Q: What is the target?

A: It is an acyl carrier protein from Nocardioides glacieisoli, and the binder is a nanobody.

Q: Here is the target sequence: MRPSLTTAGAVPGARLDSALGRDQKSPARKGTSPMDEFLQFVAEIFEVDVSAISPDTRYGEIPEWDSLMHLRLIGEIEERYEVELPLDDASDIQTLRDFYALTQA

And here is the starting nanobody: QVQLQESGGGLVQAGGSLRLSCAASGTNIEDYTMGWYRQAPGKERELVAGILRGGRIFYADSVKSRFTISRDNAKNTVYLQMNSLKPEDTAVYYCAAIEPGYSTADYWGQGTQVTVSS

The two are predicted to dock like this:
């Protein structure tokens, strides 16, 4: 029988173990969903108003998302979400929704 | 201020090899995502290979298995080894340094010409 998780994290579903605790959901009145937070983060990287992008925005569709920005975006997302994205020619990553889904795997 | 200097370009016959170097000053390249880009006449600049700050490496499909990017932090230099060169690899090759974070500058070298003759 192996421990199902490290004791360091058993953090529970409480807000006890971090001020940035999980379950830090936005207020319902217009709560910012995780997707909305992702889009705001990406908009800051692109230096555009978040209204200029959406989950369906594709690589190359807007001038700010060119090949240089694509590499920057991969790096910034990997750091923010602590994930390793596929780095092939990214034929599987075509939209911001695709990027977001990879942060949830 | 970050400055990048490419070298190693030239004329080579198809099937040959070249090694490009990008020497950096004004920063430590291990703090940057580094990339090699190329631009042929009349075409958009395209990513050839990249190396993320953490060392993860990325290649365009068109050069995969023929080109190798590497980094020597002690020499503050990034390399692109290009083997089995084809005429379609003819382009000006640029080194780029991508500063992490928001509102950041990207830095480019002046470019080095690679010409592959058939």
């Amino acid at each position: 029988m192996r421990p199902s998780l490290t004791t360091a994290g058993a953090v529970p579903g409480a807000r006890l173990d971090s001020a940035l605790g999980r379950d830090q959901k936005s207020p319902a009145r217009k709560g910012t969903s995780p997707m909305d937070e992702f889009l705001q983060f990406v908009a800051e990287i692109f230096e555009v108003d978040v209204s200029a992008i959406s989950p369906d925005t594709r690589y190359g569709e807007i001038p700010e998302w060119d090949s240089l920005m694509h590499l920057r975006l991969i790096g910034e997302i990997e750091e923010r979400y602590e994930v390793e994205l596929p780095l092939d020619d990214a034929s599987d990553i075509q939209t911001l929704r695709d990027f977001y889904a990879l942060t949830q795997a | 201020q970050v400055q990048l200097q490419e070298s190693g370009g030239g004329l080579v016959q198809a099937g040959g090899s070249l090694r490009l170097s990008c020497a950096a000053s004004g920063t430590n390249i291990e703090d940057y995502t580094m990339g090699w880009y190329r631009q042929a006449p009349g075409k958009e600049r395209e990513l050839v290979a990249g190396i993320l700050r953490g060392g993860r490496i990325f290649y365009a499909d068109s050069v995969k298995s023929r080109f190798t990017i590497s980094r020597d932090n002690a020499k503050n230099t990034v390399y692109l080894q290009m083997n089995s060169l084809k005429p379609e690899d003819t382009a000006v090759y640029y080194c780029a340094a991508i500063e992490p974070g928001y509102s950041t500058a990207d830095y480019w070298g002046q470019g080095t010409q690679v010409t592959v003759s058939s």

Where do they meet?

A: At a largely helical site, where the target's hydrophobic Leu68, Leu71 and Leu87 lie among Arg72 and acidic residues such as Glu47, Glu78 and Glu84. Numbering is sequential along each chain, not by an antibody scheme. All structures and outcomes here are computed, and none is confirmed by experiment.

Q: What does R56L do in the binder's CDR2?

A: Arg56 packs against and forms salt bridges with the target's Glu78 and Glu84, and hydrogen-bonds to the target's Leu85 backbone. With leucine the modelled interface deteriorates sharply, and no reliable pose emerges. A hydrocarbon side chain probably leaves those polar partners unsatisfied.

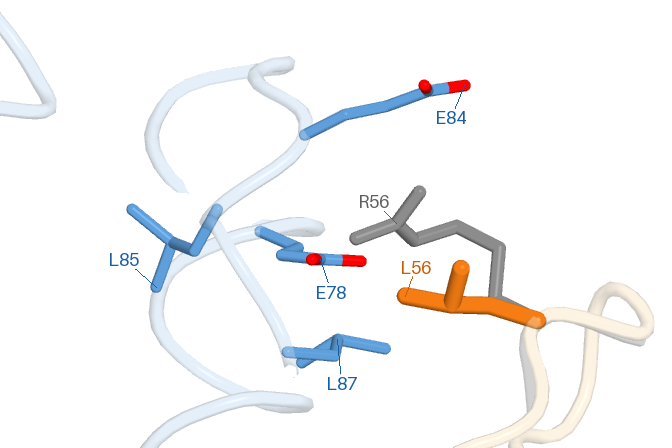
R56L overlaid on the earlier pose, with the old side chain gray, the new one orange, and target Glu78, Glu84, Leu85 and Leu87 blue. Throughout, dashed lines are the polar contacts of just the one model drawn; some don't hold up in repeat predictions, and the text doesn't count them.

Q: And R56M, replacing the same salt-bridging arginine?

A: This design is also expected to be a far weaker binder, with no dependable placement. Methionine is long and flexible, so reach alone seems unable to substitute for hydrogen bonding.

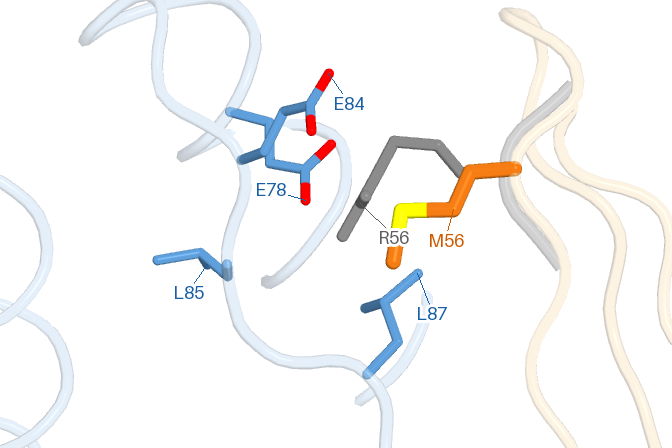
R56M on the earlier pose, beside target Glu78, Glu84, Leu85 and Leu87.

Q: What about G50D in CDR2?

A: Gly50 only grazes the target's Leu71. The modelled interface deteriorates severely, leaving the pose uncertain. Aspartate may force a charge into a tight, hydrophobic space.

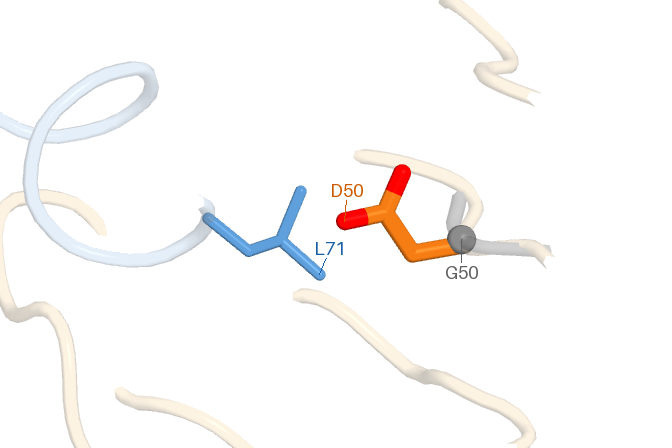
G50D on the earlier pose, near target Leu71.

Q: How do I98V and A105G fare together in CDR3?

A: Ile98 rests against the target's Leu68, Leu71 and Arg72, while Ala105 just brushes that arginine. The modelled interface is essentially unchanged, so neither replacement is kept. Valine and glycine retain the same contacts, suggesting that a smaller branched side chain suffices at 98.

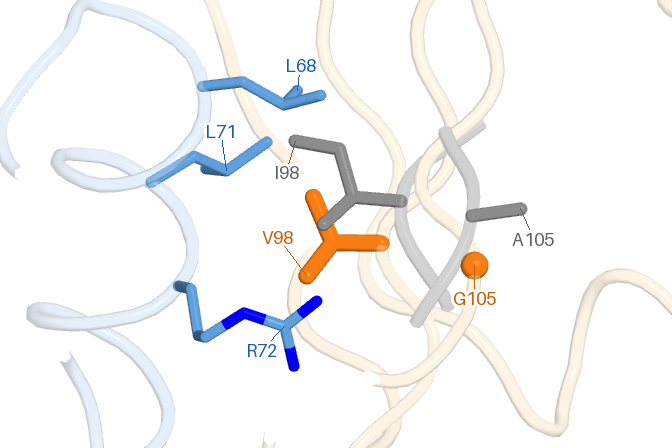
I98V and A105G with target Leu68, Leu71 and Arg72.

Q: What happens with G50Y plus G101S?

A: Gly50 lies beside the target's Leu71, and the backbone of Gly101, in CDR3, hydrogen-bonds to the target's Glu76. A much weaker binder is expected, with no trustworthy pose. Crowding at 50 would fit the aspartate result, but serine could also disturb the loop, and the effects cannot be separated.

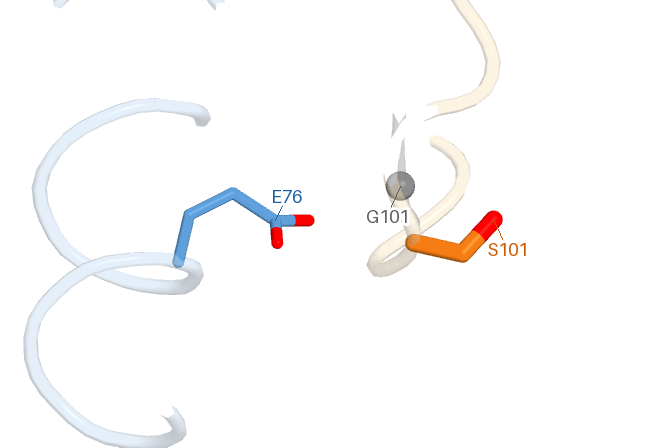
G101S on the earlier pose, near target Glu76.

Q: And L52E in CDR2?

A: Leu52 lightly touches the target's Leu71, Ile74 and Glu78. The modelled interface deteriorates greatly, and the binder finds no clear placement. Glutamate probably suits neither the hydrophobic neighbours nor the nearby negative charge.

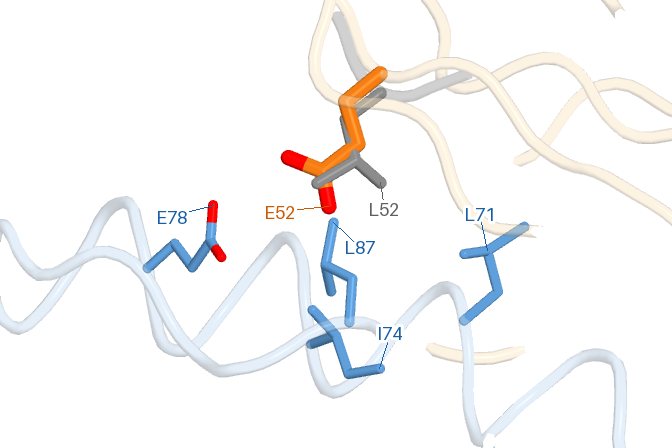
L52E on the earlier pose, among target Leu71, Ile74, Glu78 and Leu87.

Q: What does R53Y do next door?

A: Arg53 forms a salt bridge with the target's Glu79. Predicted binding stays about level, so the starting sequence remains the working design. Tyrosine makes no consistent target contact, which suggests the bridge is dispensable here.

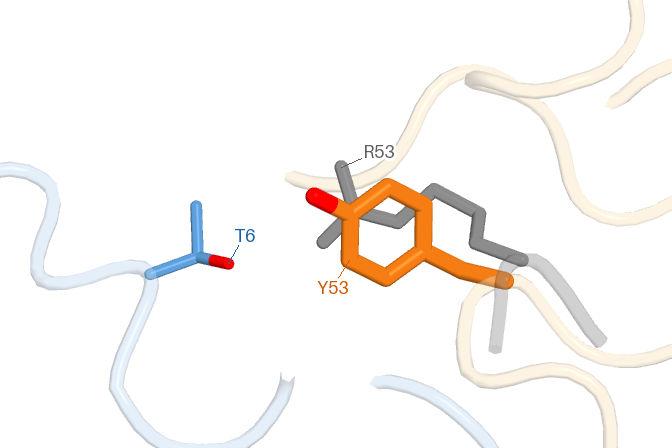
R53Y with target Thr6, the old binder overlaid on the new pose.

Q: What about L52F with F58L, both in CDR2?

A: Leu52 skims the target's Leu71, Ile74 and Glu78, and Phe58 leans on the target's Leu87. The modelled interface improves, and this becomes the working design. Phe52 now packs against the target's Leu71, Ile74 and Leu87, while Leu58 meets the target's Ser91. The pair may fit the hydrophobic patch better, though neither replacement can take the credit alone.

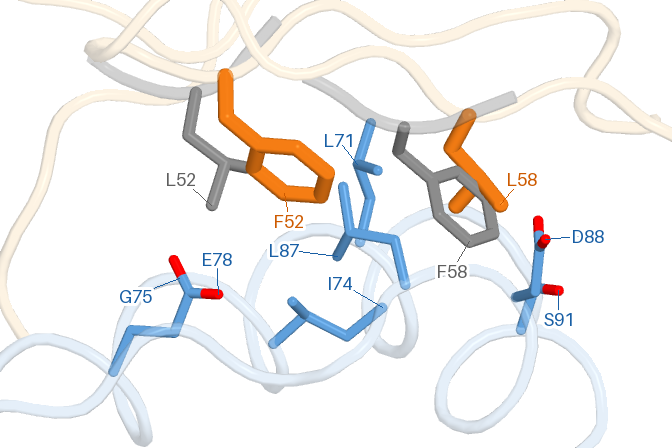
L52F and F58L with target residues including Leu71, Ile74, Leu87 and Ser91.

Q: How does P100L fare in CDR3?

A: Pro100 hardly reaches the target's Glu76. The design is expected to be a weaker binder. Leucine contacts the target's Arg72, Gly75 and Glu76, but hydrogen bonds vanish between binder Gly101 and target Arg72, and between binder Ser103 and target Glu47. Proline may hold the loop in a useful shape.

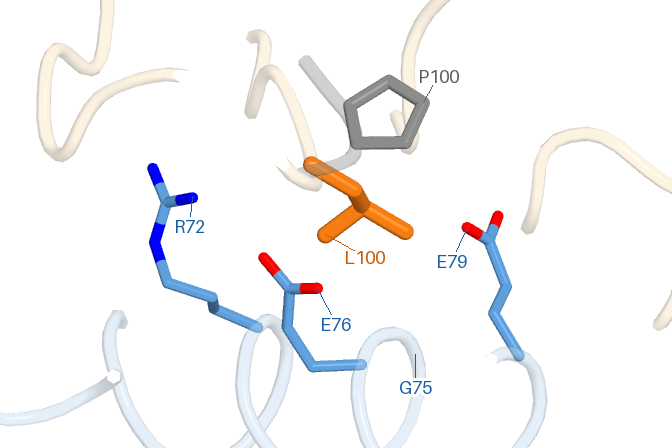
P100L with target Arg72, Gly75, Glu76 and Glu79.

Q: And R56Y together with Y102K?

A: Arg56 here bridges to the target's Glu78, touches its Glu84 and Leu87, and bonds to its Leu85 backbone. Binder Tyr102, in CDR3, has no stable contact. The modelled interface deteriorates drastically, with no credible pose. A bulky ring may not fit the polar contacts at 56, although the lysine could contribute.

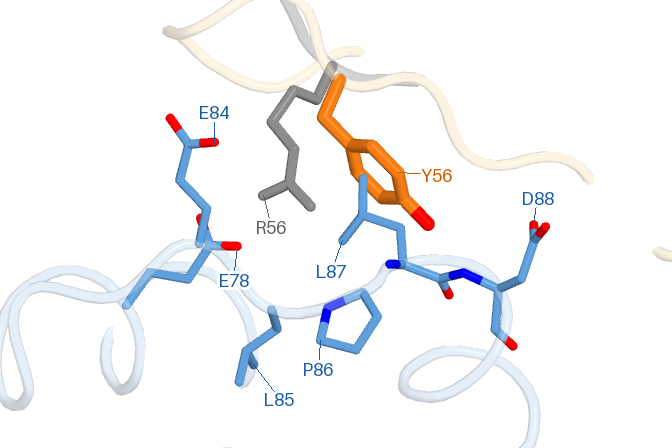
R56Y on the earlier pose, near target Glu78 and Glu84 through Asp88.

Q: What does S103R do in CDR3?

A: Ser103 hydrogen-bonds to the target's Glu47. A stronger binder is expected, and the replacement joins the working design. Arginine lies against that glutamate and makes a backbone hydrogen bond to it. A long, positive side chain plausibly suits this acidic loop residue.

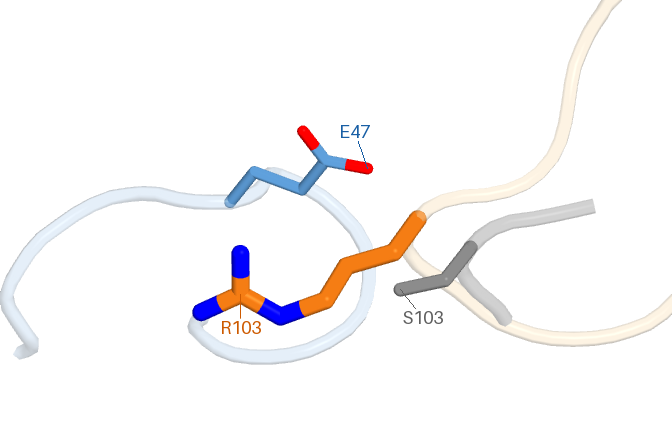
S103R beside target Glu47.

Q: What if F52L restores the original leucine?

A: Phe52 now sits against the target's Leu71, Ile74 and Gly75. The modelled interface holds about steady, and the working design keeps phenylalanine. Leucine retains only the Gly75 contact, and the pose shifts. Binder Leu47 gains target Leu87 as binder Arg56 loses it, and binder Tyr102 reaches target Phe41. These changes may compensate, so the ring at 52 appears inessential.

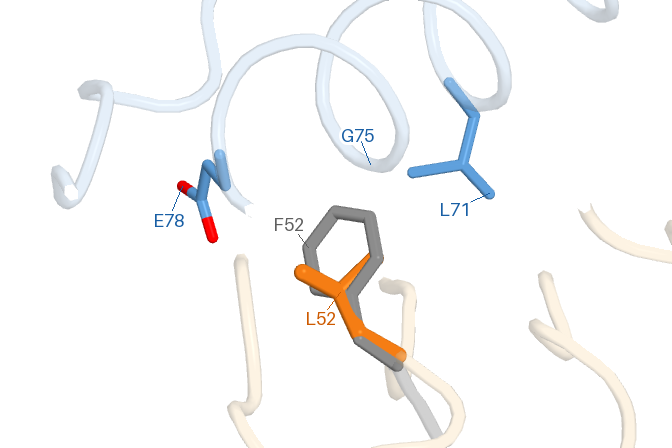
F52L with target Leu71, Gly75 and Glu78, the old binder overlaid on the new pose.

Q: What about I98R?

A: Ile98 nestles against the target's Leu68, Leu71 and Arg72. With arginine the design is expected to be a far weaker binder, and its pose is unresolved. Unlike valine, arginine probably pushes bulk and charge onto the leucines, beside another positive residue.

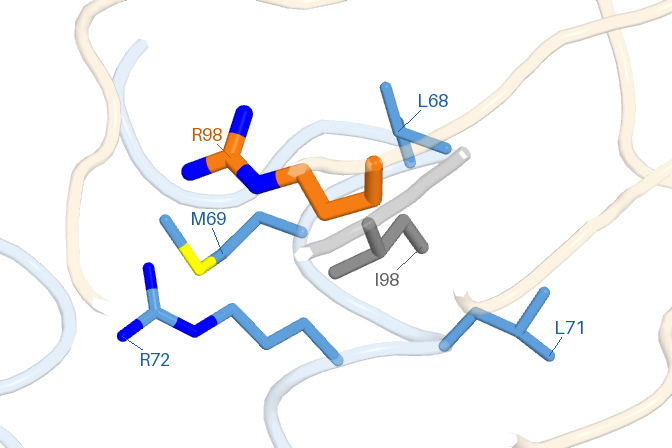
I98R with target Leu68, Met69, Leu71 and Arg72.

Q: And P100R?

A: Pro100 makes only glancing contact with the target's Arg72 and Glu76. The modelled interface deteriorates. Arginine gains a salt bridge to the target's Glu79, but the pose moves, and binder Arg56 and Leu58 both lose target Leu87. As with leucine, a local gain seems to cost contacts elsewhere.

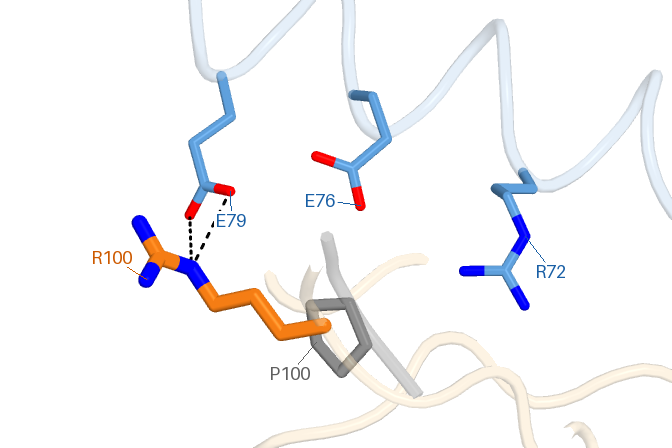
P100R with target Arg72, Glu76 and Glu79.

Q: How does R56N fare?

A: Arg56 pairs with the target's Glu78 and Glu84, touches its Leu87, and bonds to its Leu85 backbone. The modelled interface improves greatly, making this the working design. Asparagine hydrogen-bonds to Glu78, keeps the Leu85 bond, and packs against Glu78, Glu84 and Leu87. Elsewhere, binder Arg53 settles against target Glu79, and binder Thr104 gains a backbone bond to target Arg72. Position 56 apparently needs well-placed hydrogen bond donors more than a positive charge.

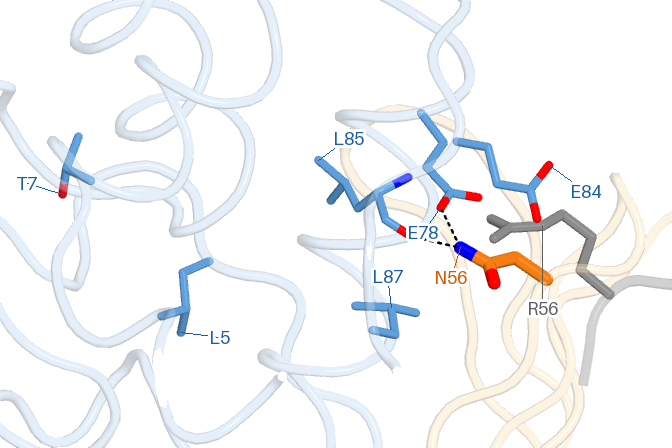
R56N with target residues including Glu78, Glu84, Leu85 and Leu87.

Q: What does Y102R do?

A: Tyr102 lies against the target's Glu44. A weaker binder is expected, so tyrosine stays. Arginine still touches that glutamate, but binder Gly101 and Thr104 lose their backbone bonds to target Arg72, and binder Arg53 loses its packing against target Glu79. The replacement may unsettle CDR3.

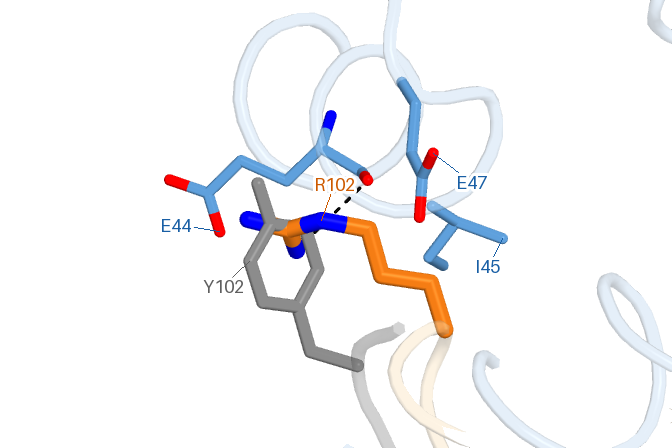
Y102R with target Glu44, Ile45 and Glu47.

Q: Which design comes out best overall?

A: The one carrying L52F, R56N, F58L and S103R. It is expected to be a far stronger binder than the start, and its interface is predicted with confidence.

Its sequence is: QVQLQESGGGLVQAGGSLRLSCAASGTNIEDYTMGWYRQAPGKERELVAGIFRGGNILYADSVKSRFTISRDNAKNTVYLQMNSLKPEDTAVYYCAAIEPGYRTADYWGQGTQVTVSS

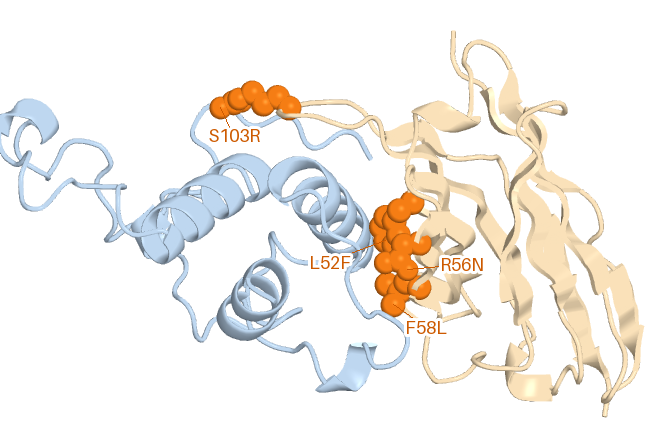
The whole final complex, with the target pale blue, the binder pale orange, and side chains that differ from the start as orange spheres.

Q: So what does this target want from a binder?

A: The predictions favor hydrophobic cover for the target's Leu68, Leu71, Ile74 and Leu87. The binder supplies it with isoleucine or valine at 98, phenylalanine or leucine at 52 alongside Leu58, and framework residues including Tyr37 and Trp108.

Around that patch, they favor well-fitted polar groups. Binder Asn56 bonds to target Glu78 and the Leu85 backbone, binder Arg103 forms a salt bridge with target Glu47 in the final model, and the CDR3 backbone holds target Arg72, apparently helped by keeping binder Pro100 and Tyr102.

They disfavor leucine or methionine at 56, glutamate at 52, arginine at 98, and probably side chains larger than glycine at 50. Although the site is acidic, added positive charge is favored only selectively: arginine improves the modelled interface at 103, but at 100 or 102 it comes at the cost of existing contacts.